# Design review: an antibody Fv against a HicB family antitoxin

A phenylalanine, the only aromatic residue of the site, sat on a helix among small, nonpolar and acidic side chains. The site also took in a stretch of strand and a second helix of mixed charge. The target was a bacterial HicB family antitoxin from a type II toxin-antitoxin system, and the binder was an antibody Fv of 232 residues.

Target sequence: MNKVPQLTAVIEREGDSYVSTCQELDIVSQGDTVEGARENLVEAVEGFLEVASQSEIRRRLKKET

Starting design: VH: EVQLVQSGAEVKKPGASVKVSCKASGYTSTRYEIHWVRQAPGQGLEWIGGIDLKDGETFYRRKFQGRVTMTADTSTSTVYMELSSLRSEDTAVYYCARVVMGTHPLFLYWGQGTLVTVSS VL: DVQVTQSPSSLSASVGDRVTITCRSSQSVRDIYGRYPLSWYLHKPGKAPQLLIYEASSRASGVPDRFSGSGSGTDFTLTISSLQPEDFATYYCQQHDDNVFTFGQGTKVEIK

Predicted structure:
């Protein structure tokens, strides 16, 4: 994969769980631990990149700039 | 290339059981779910259940609870669905599908289908 | 479980027509971030189903732009802006809620 920008994970505690966000792609996940929330976010990002059109990926990445 | 290859067609009598296999290839992650969906003649798609390969956790639609068992052999990347106490209304094409976790779970990759015929 | 009802059950149309299919869930389902986990699938006899739309309105990779999804709450729509010969098939919406997947009854789109 050439020219894919670096993606960011933001993890925040919410009550008894953790919310993880990839802001560049507008993808959100959660987990019971910080590492669980991170791993679930990676899975969601990987799945999104498998299913999404190139134009949708570009649209989301453009919104971040 | 993700591929899901299912076992061949089956003919069964009422009261028997059937076990359909679904072998996955072309996927490098062990964190995924395989789900089963069927279509009886003249009917729509019907979700049966699924199995998470991460821990073997199963999810069955209530209608099938007690008659369906899903198992996985991670060494061969193969999932099995067994349906017992077969009746004529269980005649259908059975599909396995791999769930991809985009923004929500999605049935992105599908097997070719397995026809199960239940006749007296 | 959330119930899902499609309409119409079938329709006849010509190549080039605009086709609209509706999907109604028995209750509004949103994930914890406000997204609708509702998808649309195409199914032709003898073939595996194919994902068209996810998150109510996002087109899956490789799906032509004549397909679009819309809606919110409990009411969702699949639109085919200009029907092509390869689009004659049965269309299903699918609601995801918790660990349960519910397909609508299907809408068969037939050539007129």
């Amino acid at each position: 994969m050439n020219k894919v920008p670096q993606l960011t994970a933001v993890i925040e505690r919410e009550g008894d769980s953790y919310v993880s966000t990839c802001q560049e792609l507008d993808i959100v996940s959660q987990g019971d631990t910080v590492e669980g929330a991170r791993e679930n976010l990676v899975e969601a990002v990987e799945g999104f990149l498998e299913v999404a059109s190139q134009s949708e990926i570009r649209r989301r990445l453009k919104k971040e700039t | 290339e993700v591929q899901l290859v299912q076992s061949g067609a089956e003919v069964k009598k009422p009261g028997a059981s059937v076990k359909v296999s679904c072998k996955a290839s072309g996927y490098t992650s062990t964190r995924y779910e395989i789900h089963w969906v069927r279509q009886a003649p003249g009917q729509g798609l019907e979700w049966i259940g699924g199995i998470d390969l991460k821990d073997g956790e199963t999810f069955y639609r209530r209608k099938f609870q007690g008659r369906v068992t899903m198992t996985a052999d991670t060494s061969t990347s193969t999932v099995y669905m067994e349906l017992s106490s077969l009746r004529s209304e269980d005649t259908a094409v059975y599909y396995c599908a791999r769930v991809v976790m985009g923004t929500h779970p999605l049935f992105l990759y599908w097997g070719q289908g397995t026809l199960v015929t239940v006749s007296s | 479980d959330v119930q899902v009802t499609q309409s119409p059950s079938s329709l006849s149309a010509s190549v080039g027509d605009r086709v609209t299919i509706t999907c109604r869930s028995s209750q509004s389902v949103r994930d914890i971030y406000g997204r609708y986990p509702l998808s649309w699938y195409l199914h032709k006899p003898g073939k595996a189903p194919q994902l068209l739309i996810y998150e109510a309105s996002s087109r899956a990779s490789g799906v032509p732009d004549r397909f679009s999804g819309s809606g919110s709450g409990t009411d969702f729509t699949l639109t085919i802006s200009s029907l092509q010969p390869e689009d004659f098939a049965t269309y299903y919406c699918q609601q995801h809620d918790d660990n349960v997947f519910t397909f609508g009854q299907g809408t068969k789109v037939e050539i007129k």

All complexes were computer models, and all binding outcomes were predictions drawn from them rather than measurements. Binder residues are labelled heavy or light and numbered sequentially along each chain, without an antibody numbering scheme. Each step made replacements in the incumbent, the best design up to that point. The first incumbent was the starting design, which had no reliable placement on the target.

## 1. Heavy Leu108 to Asn, light Arg35 to Phe and light Tyr54 to Ala

When these three replacements were introduced, the predicted complex was weaker. They made a nonpolar CDR-H3 position polar, removed a positive charge from CDR-L1 and stripped a ring from the light framework. Neither design had a dependable pose, so contacts could not explain the loss, and no single replacement could be blamed. The starting design stayed.

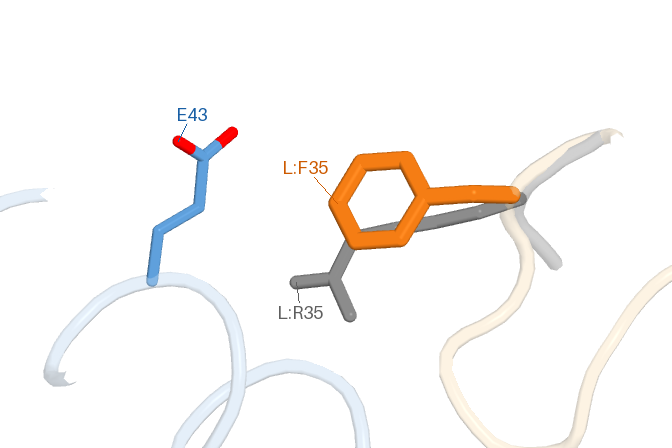
Light Arg35 to Phe near target Glu43, with the old binder laid onto the new pose, the old side chain in gray, the new in orange and the target residue in blue. Here and below, any dashes link polar atoms that lie close in one sampled model; a bond that most other predictions lack is treated as absent in the text.

## 2. Heavy Met101 to Tyr

Heavy Met101 to Tyr against the incumbent was a tie in predicted binding. A flexible CDR-H3 side chain became a bulky aromatic one, but the binder's position remained uncertain. Methionine was retained.

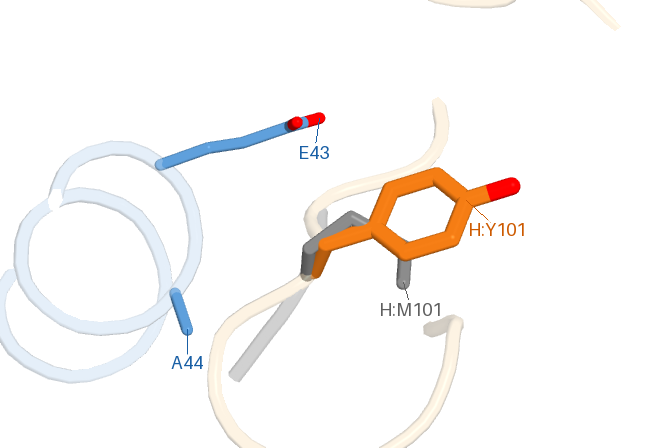
Heavy Met101 to Tyr, with target Glu43 and Ala44.

## 3. Heavy Gly102 to Val

The sequence containing heavy Gly102 to Val was predicted to bind about as tightly as the incumbent. This variant did settle into a pose, with the new CDR-H3 valine resting against target Gly47 and Phe48. A helix glycine leaves room for a nonpolar group to approach, but the contact brought no clear gain, and valine was not kept.

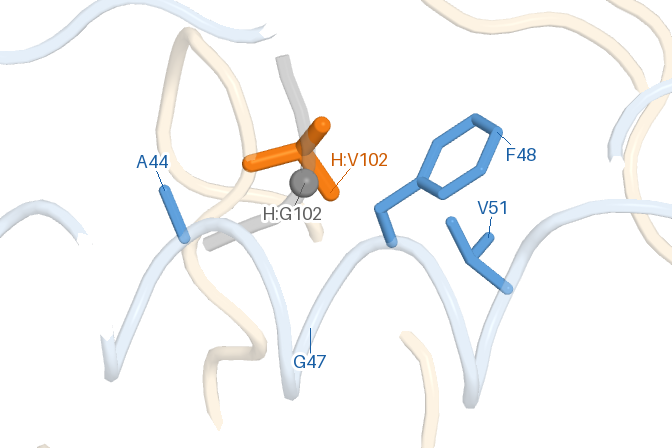
Heavy Gly102 to Val, with target Ala44, Gly47, Phe48 and Val51.

## 4. Light Ala60 to Tyr

The light Ala60 to Tyr variant, set against the incumbent, was a weaker binder in the models. The large ring may have been hard to accommodate in CDR-L2, although that remained a guess without a trustworthy pose for either design. Alanine stayed.

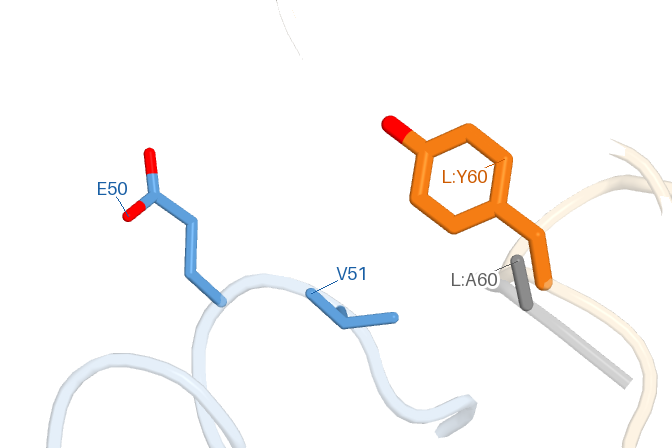
Light Ala60 to Tyr, with target Glu50 and Val51.

## 5. Heavy Met101 to His

Heavy Met101 to His counted as neutral for predicted binding. The variant could be placed on the target, with its CDR-H3 histidine lying against target Glu43. A polar ring was a plausible neighbour for glutamate, but like tyrosine it offered no clear advantage over methionine and was dropped.

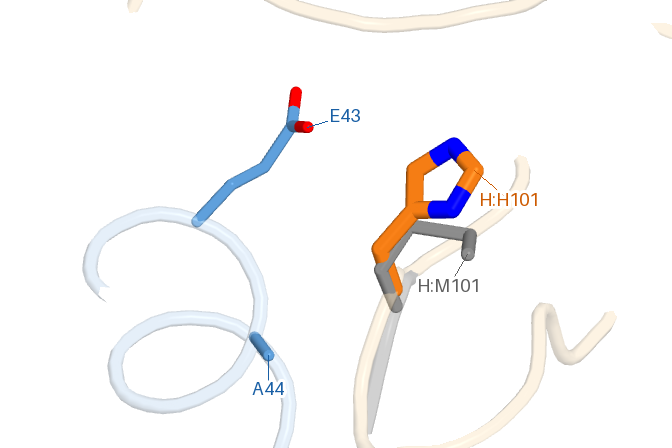
Heavy Met101 to His, with target Glu43 and Ala44.

## 6. Light Arg59 to Tyr

Light Arg59 to Tyr yielded a binder computed to be roughly equivalent to the incumbent. It traded a positive charge in CDR-L2 for an uncharged ring. Docking was unresolved before and after, leaving no contacts to interpret, and arginine remained.

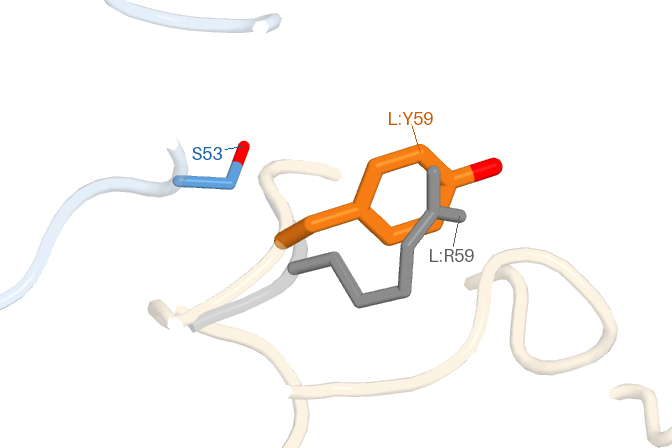
Light Arg59 to Tyr, with target Ser53.

## 7. Light Ile32 to Leu

When light Ile32 to Leu was introduced, the modelled complex was about as tight as before. This CDR-L1 replacement moved a branch point while preserving size and nonpolar character. The binder still lacked a definite position, and isoleucine stayed.

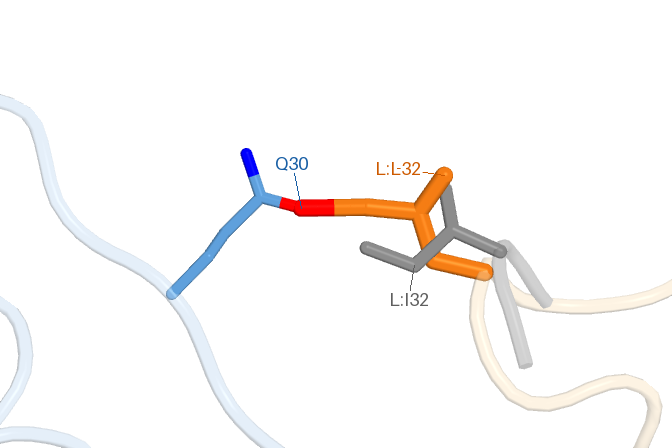
Light Ile32 to Leu, with target Gln30.

## 8. Heavy Leu106 to Ile

Heavy Leu106 to Ile against the incumbent came out level in predicted binding. The exchange of isomers changed little chemically in CDR-H3, and neither version gave reliable contacts. The starting design remained the incumbent.

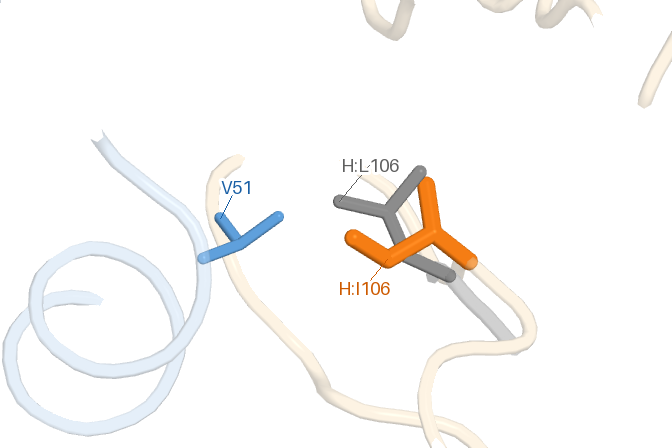
Heavy Leu106 to Ile, with target Val51.

## 9. Heavy Val100 to Ile, heavy Gly102 to Ala and light Asp31 to Pro

The sequence containing these three replacements was predicted to bind more tightly. Where the incumbent had no settled pose, the variant laid CDR-H3 along the target helix. Heavy Ile100 pressed against target Gly47 and Glu50, while heavy Ala102 just grazed target Ala44, Gly47 and Phe48. Light Pro31, in CDR-L1, made no consistent contact.

The added carbons may have filled space over the helix glycine, and alanine and proline may have restrained their loops. No variant isolated any of these replacements, so the credit belonged to the set. All three were carried forward in the new incumbent.

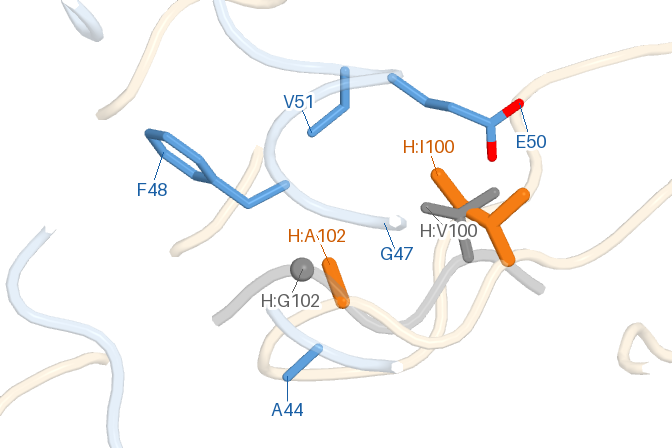
Heavy Gly102 to Ala and heavy Val100 to Ile, with target Ala44, Gly47, Phe48, Glu50 and Val51.

## 10. Heavy Leu106 to Tyr

The heavy Leu106 to Tyr variant was a weaker predicted binder than the incumbent. The CDR-H3 leucine had nestled against target Val51, and with tyrosine the binder lost its defined pose. A long, hydroxyl-tipped ring probably fitted this small nonpolar contact poorly. That reading agreed with the tolerance of isoleucine, though isoleucine had been tried only in the starting design. Leucine was kept.

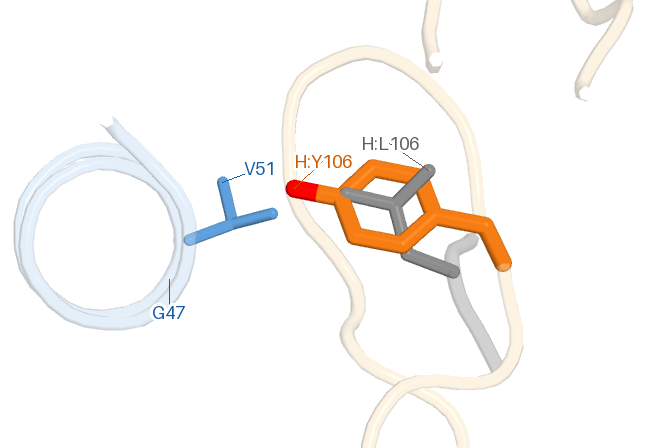
Heavy Leu106 to Tyr, with the variant laid onto the earlier design's pose beside target Gly47 and Val51.

## 11. Heavy Glu57 to Lys

Heavy Glu57 to Lys was a winner for predicted binding. Neither residue at this CDR-H2 position held a steady contact with the target, so direct interactions did not explain the gain. The target was acidic overall, and turning a negative charge positive may have improved attraction at longer range. Lysine joined the incumbent.

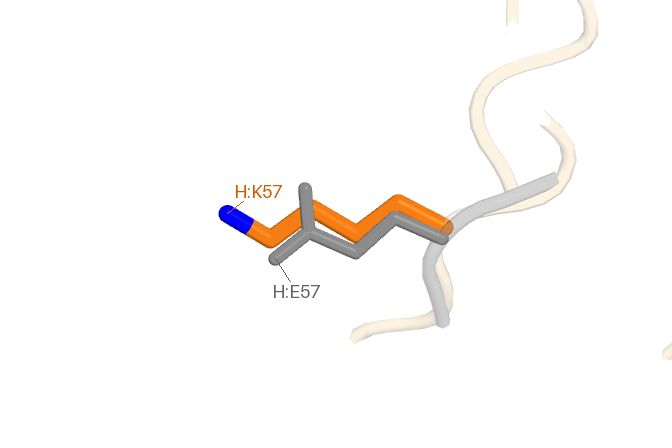
Heavy Glu57 to Lys, with the old binder laid onto the new pose and no target residue close enough to be drawn.

## 12. Light Tyr33 to His

Light Tyr33 to His yielded a tighter binder in the models. The CDR-L1 tyrosine had leaned on target Val19 and Val28. Histidine gave up the former, kept the latter and formed a hydrogen bond to target Asp26.

Nearby, light Ile32 came into contact with target Val28, and light Arg35 with target Asp26 and Arg60. Elsewhere, heavy Arg31 lost a salt bridge to target Glu39. The smaller ring, able to donate a hydrogen bond to a carboxylate, seemed to let CDR-L1 sit more closely on the strand. This variant became the incumbent.

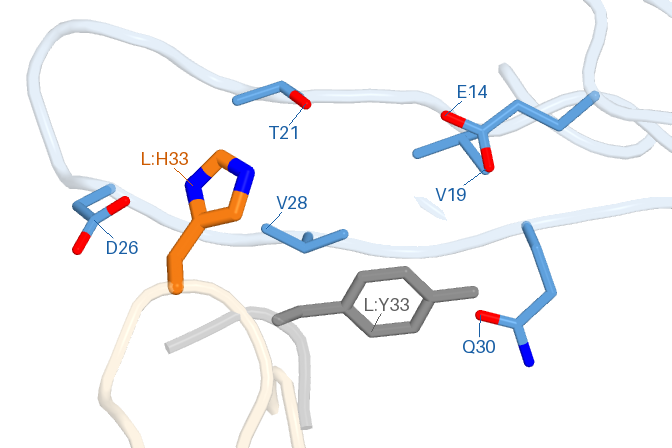
Light Tyr33 to His, with target Glu14, Val19, Thr21, Asp26, Val28 and Gln30.

## 13. Light Arg35 to Glu

When light Arg35 to Glu was introduced, the predicted complex was far weaker. The CDR-L1 arginine had formed salt bridges with target Asp26 and Glu56 and a hydrogen bond to the backbone of target Asp26. It had also lain against that aspartate and, despite the like charge, against target Arg60. Glutamate only brushed target Arg60.

The damage spread. Heavy Thr103 lost its hydrogen bond to the backbone of target Val28, light Ile32 left the same valine, and light His33 switched its hydrogen bond from target Asp26 to target Gln30. A shorter, negative side chain facing acidic residues probably unseated this part of the interface, outweighing any relief from repulsion between the arginines. The incumbent stood.

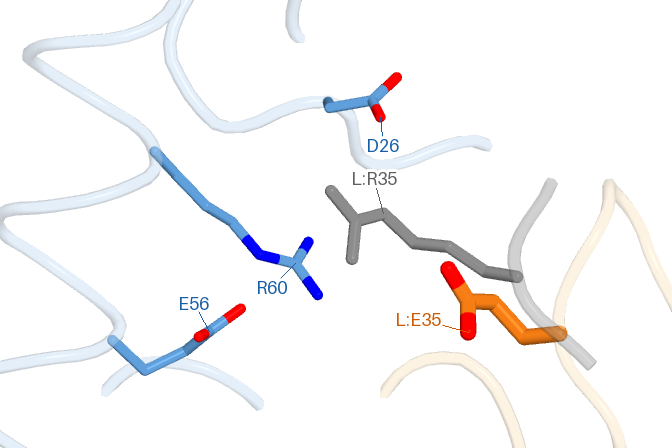
Light Arg35 to Glu, with target Asp26, Glu56 and Arg60.

## 14. Heavy Met101 to Ser

Heavy Met101 to Ser against the incumbent gave a large predicted advantage to the incumbent. The CDR-H3 methionine had rested on target Glu43, whereas the serine variant could not be placed reliably. Serine was probably too small to cover the glutamate's carbon stem. The bulkier tyrosine and histidine had both been neutral, consistent with a need for size, although they were tried in a design with no firm pose to lose. Methionine stayed.

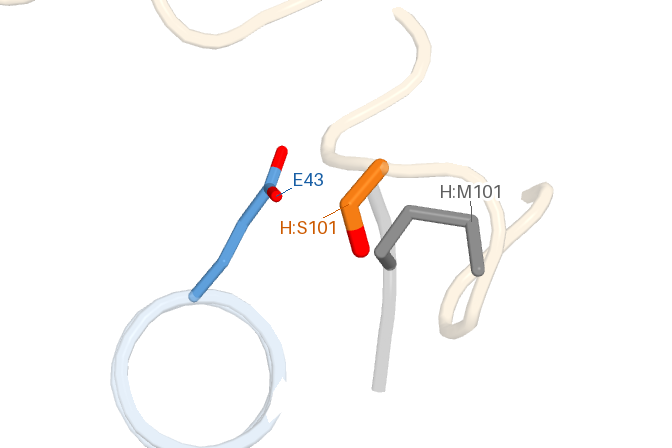
Heavy Met101 to Ser, with target Glu43.

## 15. Light Ile32 to Val

The sequence containing light Ile32 to Val bound with essentially unchanged computed tightness. Both CDR-L1 side chains sat against target Val28, suggesting that isoleucine's extra carbon added little. The replacement was not adopted.

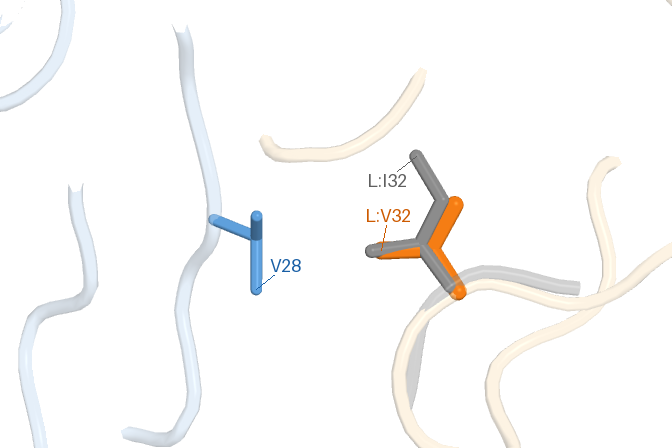
Light Ile32 to Val, with target Val28.

## The resulting design

The best design was the incumbent from step 12: VH: EVQLVQSGAEVKKPGASVKVSCKASGYTSTRYEIHWVRQAPGQGLEWIGGIDLKDGKTFYRRKFQGRVTMTADTSTSTVYMELSSLRSEDTAVYYCARVIMATHPLFLYWGQGTLVTVSS VL: DVQVTQSPSSLSASVGDRVTITCRSSQSVRPIHGRYPLSWYLHKPGKAPQLLIYEASSRASGVPDRFSGSGSGTDFTLTISSLQPEDFATYYCQQHDDNVFTFGQGTKVEIK

It carried heavy Glu57 to Lys, heavy Val100 to Ile, heavy Gly102 to Ala, light Asp31 to Pro and light Tyr33 to His. Its predicted binding was far better than that of the starting design, although confidence in the modelled interface was only moderate.

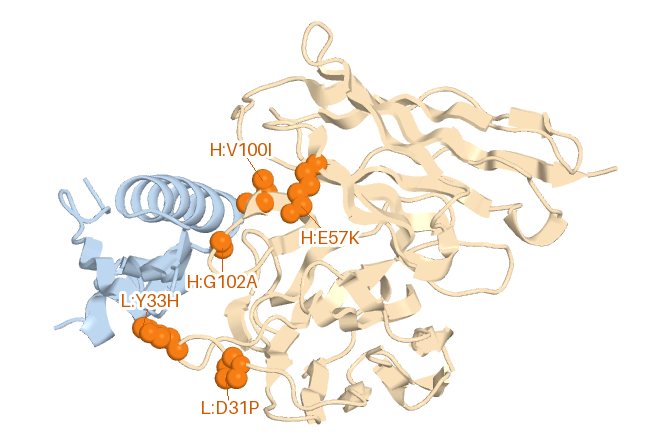
The whole final complex, with the target in pale blue, the binder in pale orange and the side chains that differ from the start as orange spheres.

## What the target wanted from a binder

On the phenylalanine's helix, the predictions favored a largely nonpolar CDR-H3. Heavy Ile100 covered target Gly47, heavy Met101 met target Glu43, and heavy Ala102 met target Phe48. Heavy Leu106, heavy Leu108 and light Tyr54 gathered around target Val51. Polar contacts, none tested directly, bordered this patch: heavy Arg31 paired with target Glu43, heavy Tyr109 hydrogen-bonded to target Glu50, and light Ser61 bonded backbone to backbone with target Val51.

At the strand and the second helix, they favored a long, positive side chain at light 35, reaching target Asp26 and Glu56, and a compact hydrogen-bonding ring at light 33. Either isoleucine or valine served at light 32 against target Val28, whose backbone was held by heavy Thr103. Light Glu55 paired with target Arg60, and light Ser58 hydrogen-bonded to target Glu56. Away from the contacts, lysine was preferred to glutamate at heavy 57.

The predictions argued most strongly against an acid at light 35 and a side chain as small as serine at heavy 101. They also disfavored tyrosine at heavy 106 or light 60, and the combined loss of heavy Leu108, light Arg35 and light Tyr54.